# A minibinder against a Galeoidea metalloendopeptidase

The target was a metalloendopeptidase from Galeoidea.

Target sequence: MGTIEHEFLHALGFWHEQSRADRDDYVTIVWDRIESGKEHNFNKYNDKESSDLNVPYDYTSVMHYSSTAFNNGTEPTIVTKIPEFSNVIGQRLDFSNYDIQKLSRLYNCSKFQRFG

Starting minibinder: SLSAEERAELYLDIVQWLAHQPRQMIDSGIFPPQTSFTEEEARRAYRLFRRKIPAARRRLRRIRRANQ

A model of the two together, with the target as the first chain:
């Protein structure tokens, strides 16, 4: 139930992966395919509000939009720069390894930070 | 860097902590105001995260045995 995990991470203050400041190195947003009035959903964070926590960009994150998020037709709004991940983005199966790594760094990490 | 055993121990601690968060929301009746995260969603999250704990324990046990 990755959908519940996705919403729970929002409740903890996590943002969407493709809103990272570095997202343009990993995906291409196709702006003219986005539903009119929904473009703001593709805004980036500024670098000081970073959700990356020194964790690499993760196409497999439970927080990543699918390729067809907010499309105004049937065509992708998000195209991965590594094509092999085109069918991976938007997964709602489970936390990725990098999702877990971010969680360990944000919450109750005094115990965990002793090891790393 | 963490060893494989230390990463498995960390993961177990994380999933236990993840189960604790929605449980506390339910018990207190206090939910994040800026999200649509409801009591029903918290109960679903609690059950989901609790179910991850046995698998995390089995993985840790397997790694500890392999290190013997």

All structures and outcomes here were computed rather than measured, with each effect drawn from a comparison of predicted interfaces.

## The binder's helices and loop

The first design carried Y11L/W17F, and its predicted binding was weaker than that of the starting sequence, which served as the template. In the binder's first helix, Tyr11 had rested on target Ile100, and Trp17 on target Leu12 and Tyr107. The variant could not be placed reliably. Both edits shrank an aromatic side chain and may have cost buried surface, but their effects could not be separated.

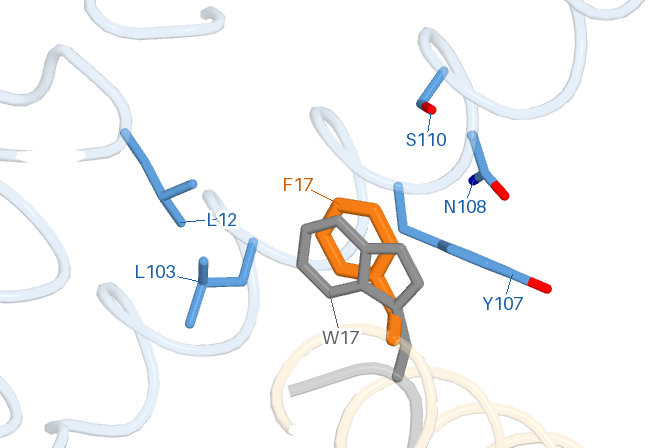
W17F near target Leu12, Leu103 and Tyr107, with the old side chain gray, the new one orange and target residues blue. The close-ups each come from a single predicted structure, whose polar contacts are dashed; the text follows the consensus of the predictions, so the two can differ.

After I14E/F37Y, the predicted affinity was far lower, and the binding mode was uncertain. Binder Ile14 had lain against target Leu103 and Ser104, while Phe37, in the binder's loop, had covered target Glu7, Phe8 and Ala11. Burying a carboxylate beside a leucine is usually costly, which made Glu14 the likelier culprit, though this pair alone could not establish that.

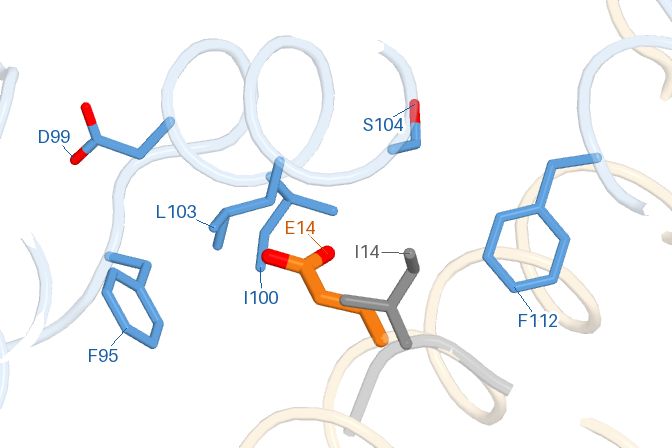
I14E near target Ile100, Leu103 and Ser104, with the variant laid onto the earlier design's pose.

The A45L/L48F variant lost affinity in the prediction. In the binder's second helix, Ala45 had only grazed target Ile4, and Leu48 had leaned on target Met1 and Glu5. No dependable pose emerged. Both replacements were bulkier, so either could have crowded the target's N-terminal helix.

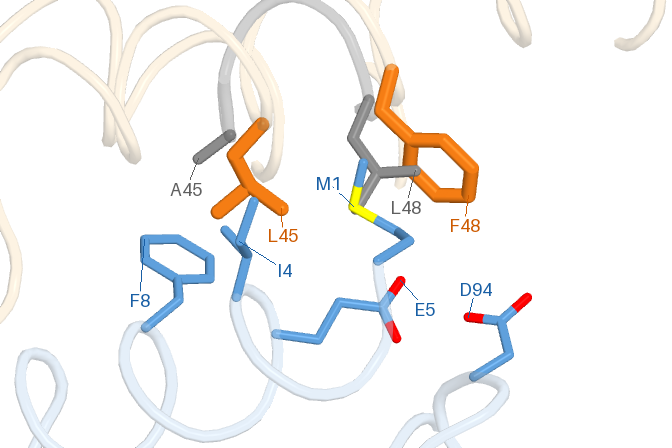
A45L/L48F beside target Met1, Ile4, Glu5 and Phe8.

## Along the target's N-terminal helix

With F37Y alone, the modelled association was far stronger than in the template. Tyr37 covered the same target residues as the phenylalanine had, Glu7, Phe8 and Ala11, and binder Leu48 gained contact with target Ile4. A hydroxyl on the ring may suit a patch that is partly acidic and partly nonpolar, although no new hydrogen bond appeared to explain the size of the gain. The result also pointed to I14E as the cause of the earlier pair's loss. This design became the template.

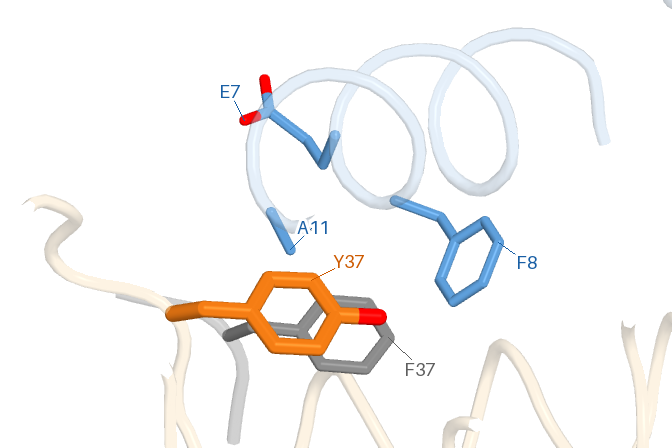
F37Y against target Glu7, Phe8 and Ala11.

Here R44A kept predicted binding about steady. Binder Arg44 had touched target Ile4, and alanine still did, suggesting that the arginine's length and charge added little. The template stayed as it was.

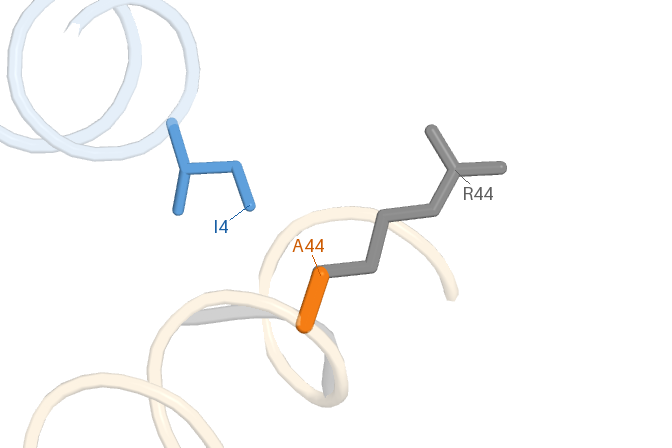
R44A next to target Ile4.

## The first helix against Ile100 and Tyr107

In the W17F variant, computed recognition of the target was poorer than in the template. Binder Trp17 now lay on target Leu106 and Tyr107, and Phe17 reached the same residues. The smaller ring perhaps covered them less fully in this setting, but the contacts themselves did not explain the drop.

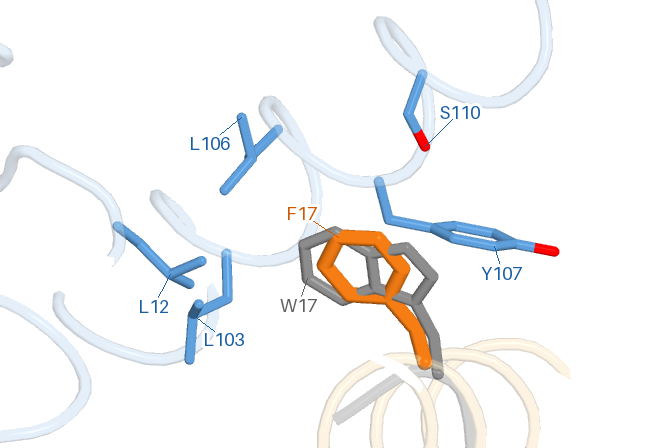
W17F near target Leu12, Leu106 and Tyr107.

The next edit was Y11I, and predicted binding worsened sharply. Binder Tyr11 had packed against target Ile100, whereas isoleucine made no lasting contact. Elsewhere, binder Leu18 met target Phe95 and binder Ala45 settled on target Phe8, without making up the loss. Position 11 seemed to need more reach than a short aliphatic side chain offered, which also fitted the earlier design containing Leu11.

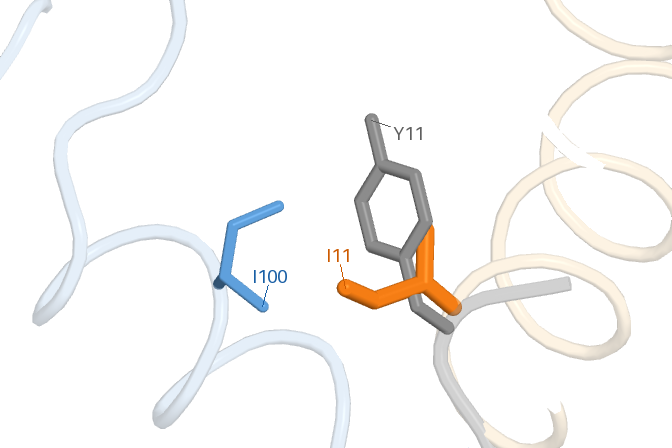
Y11I beside target Ile100.

## Around target Phe8

After A45W, the expected affinity was much lower. Binder Ala45 had just brushed target Ile4 and Phe8, and with tryptophan the complex had no well-defined arrangement. Together with the design containing Leu45, this suggested that the light contact reflected a narrow gap with little room to fill.

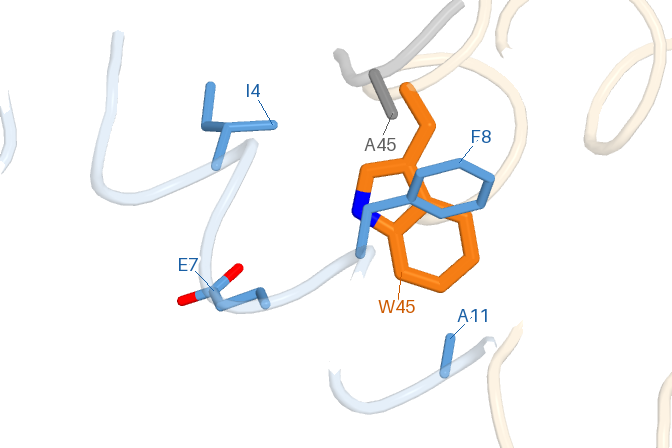
A45W among target Ile4, Glu7, Phe8 and Ala11.

The Y37K variant lost a great deal of predicted affinity. Binder Tyr37 had spread across target Glu7, Phe8 and Ala11, and the lysine variant could not be positioned with confidence. Lysine might in principle have paired with Glu7, but a flexible, charged chain was probably a poor substitute for a ring over Phe8 and Ala11.

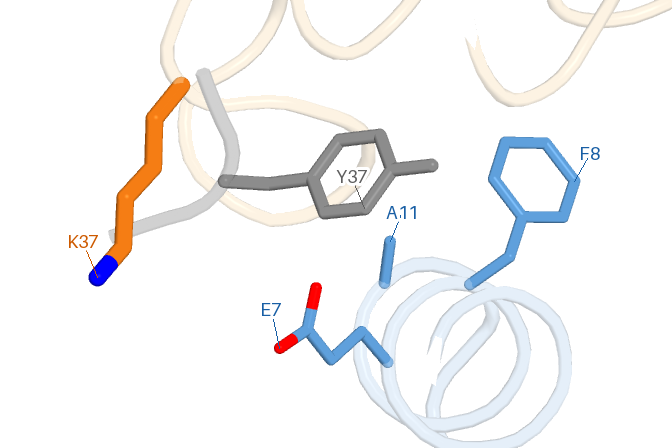
Y37K facing target Glu7, Phe8 and Ala11.

With Q21G, the modelled hold on the target was far weaker than the template's. Binder Gln21 had rested against target Phe8, and the variant's pose was unresolved. Glycine removed that side chain and also tends to loosen a helix, so lost packing, lost rigidity or both could have been responsible.

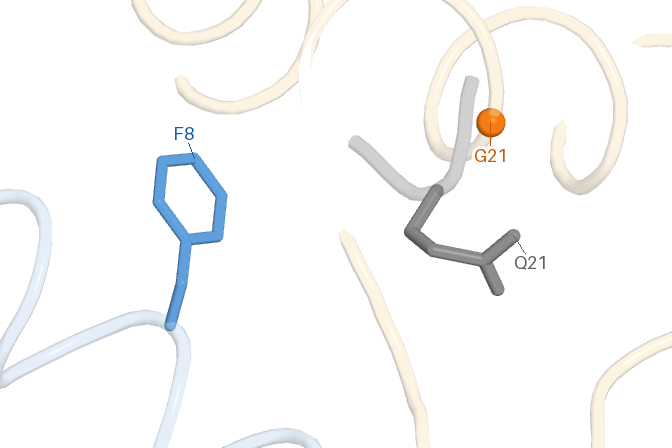
Q21G beside target Phe8.

## The rim of the interface

Here Q24R/R47A left predicted binding essentially unchanged. Neither binder position, one in each helix, held a persistent contact with the target before or after. Moving a positive charge between such sites apparently mattered little, and the edits were not kept.

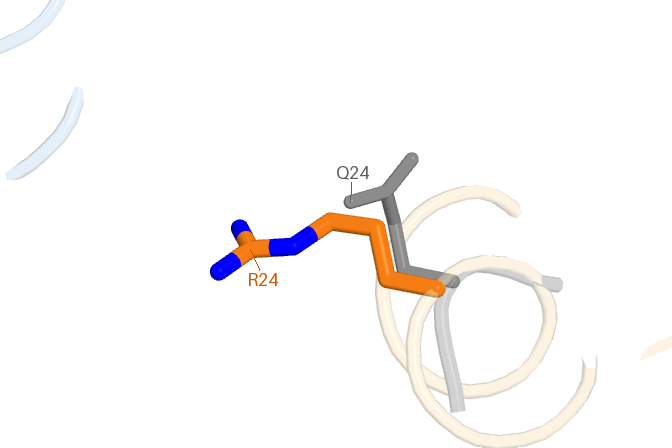
Q24R, with no target residue close enough to be drawn.

In the L10Q variant, computed recognition was about equal to the template's. Binder Leu10 had touched target Tyr107, while Gln10 instead formed a hydrogen bond to target Ser104. Binder Trp17 also picked up target Leu12, and binder Phe49 reached target Glu5. Trading nonpolar contact for a hydrogen bond seemed to be an even exchange, so the template retained leucine.

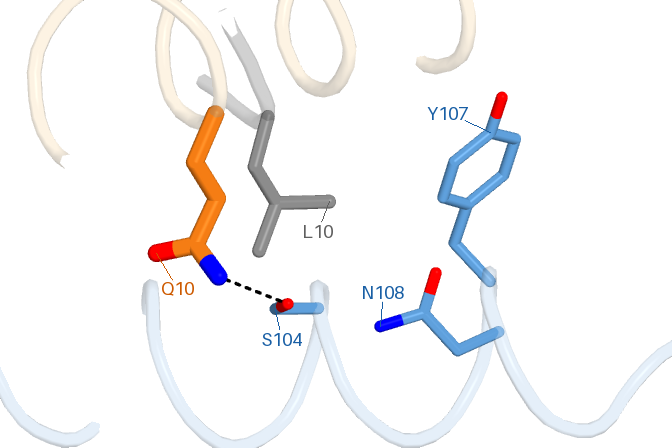
L10Q near target Ser104, Tyr107 and Asn108.

## The first helix and adjoining loop

The following design combined W17F/P22A, and predicted binding improved. Binder Phe17 kept target Tyr107 but gave up Leu106, and Ala22 lay on target Phe8 as the proline had. Other contacts along the helix changed too. Binder Tyr11 now packed on target Asp94 and hydrogen-bonded to it, binder Leu10 exchanged target Tyr107 for Ile100, and binder Asp13 left Tyr107. An unfavorable approach between binder Glu41 and target Glu7 also disappeared.

Proline lacks the backbone NH that a regular helix uses, so alanine may have let the helix seat differently. Since W17F alone had lowered predicted binding, the gain presumably came from P22A or from the two acting together; P22A was never tried by itself. Both edits entered the template.

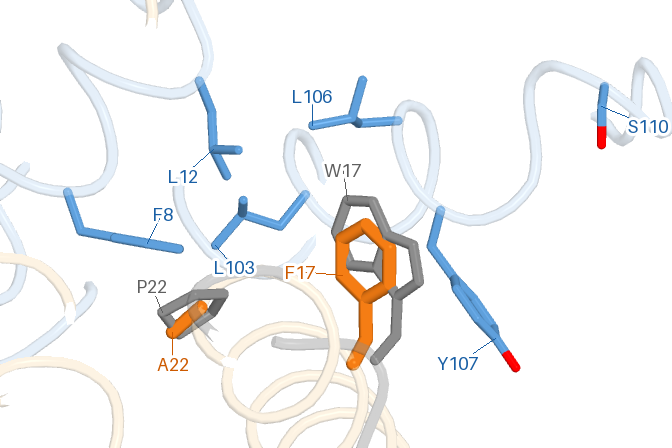
W17F/P22A near target Phe8, Leu12, Leu106 and Tyr107.

After Y37F/P54A, the predicted affinity was lower. Binder Phe37 still covered target Glu7, Phe8 and Ala11, and binder position 54 had no stable contact as either proline or alanine. The loss agreed with the earlier preference for tyrosine at 37, though an effect of P54A on the second helix could not be excluded.

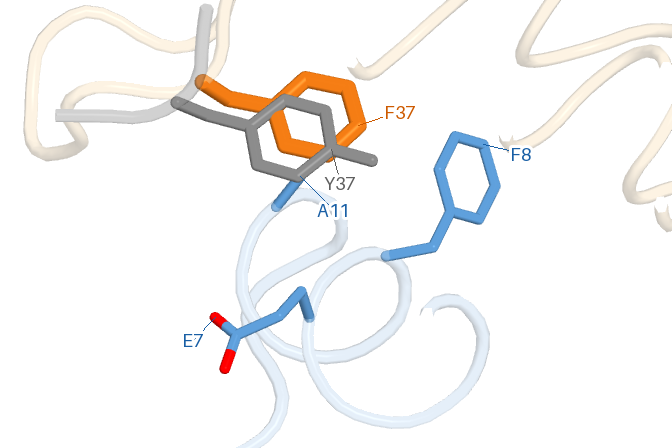
Y37F against target Glu7, Phe8 and Ala11.

The Q24R variant kept roughly the template's predicted affinity. As before, neither glutamine nor arginine at binder position 24 engaged the target, and the edit was not carried forward.

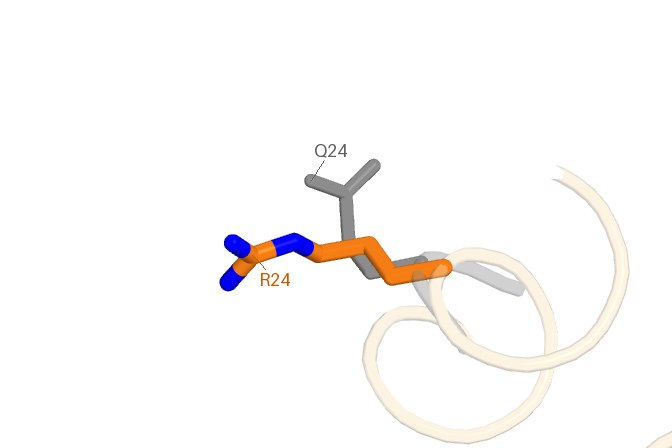
Q24R, with no target residue near enough to show.

With S36G, the modelled association was about as strong as in the template. This binder loop position stayed clear of the target either way, although its neighbor Thr35 gained contact with target His10. The loop appeared to tolerate glycine without benefiting, and the template was unchanged.

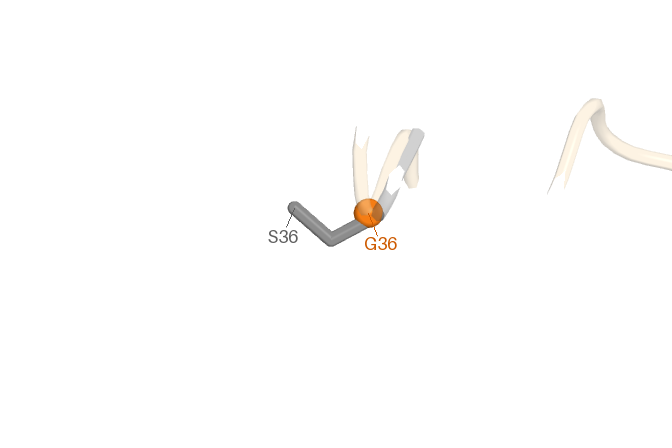
S36G, with no target residue within drawing range.

## The interface as a whole

The best design carried W17F/P22A/F37Y. It was predicted to bind far better than the starting minibinder, with a confidently modelled interface.

Final sequence: SLSAEERAELYLDIVQFLAHQARQMIDSGIFPPQTSYTEEEARRAYRLFRRKIPAARRRLRRIRRANQ

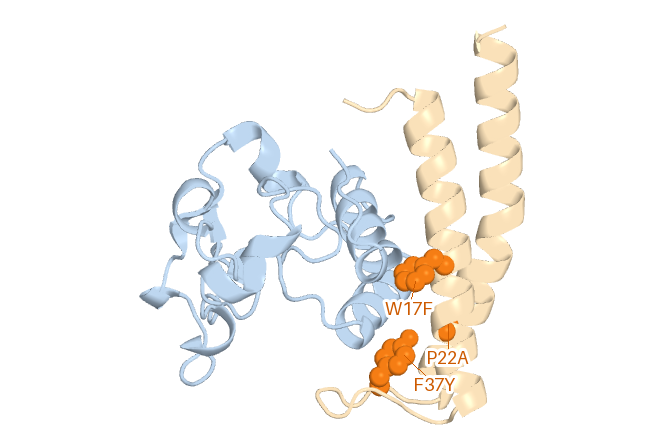
The whole final complex, with the target pale blue, the binder pale orange and side chains that differ from the start shown as orange spheres.

The predictions favored a binder that surrounded target Phe8, using Leu18, Gln21, Ala22, Met25, Tyr37, Ala45 and Phe49. They preferred tyrosine at binder position 37, a small residue at 45 and glutamine over glycine at 21. Along the target's other contact helix, they favored nonpolar Ile14 against Ile100, Leu103 and Ser104, and the long ring of Tyr11 reaching Ile100 and neighboring loop residue Asp94. An aromatic at binder position 17 covered target Tyr107, with phenylalanine favored only in company with Ala22. Binder Lys52 formed salt bridges to target Glu5 and Asp94 in both the starting and final models, but its importance went untested.

The changes to avoid, by these predictions, were a charge at binder position 37 and probably at 14, bulk at 45, a short aliphatic side chain at 11 and glycine at 21. Binder positions 10, 24, 36, 44 and 47 accepted the substitutions tried with little change in predicted binding.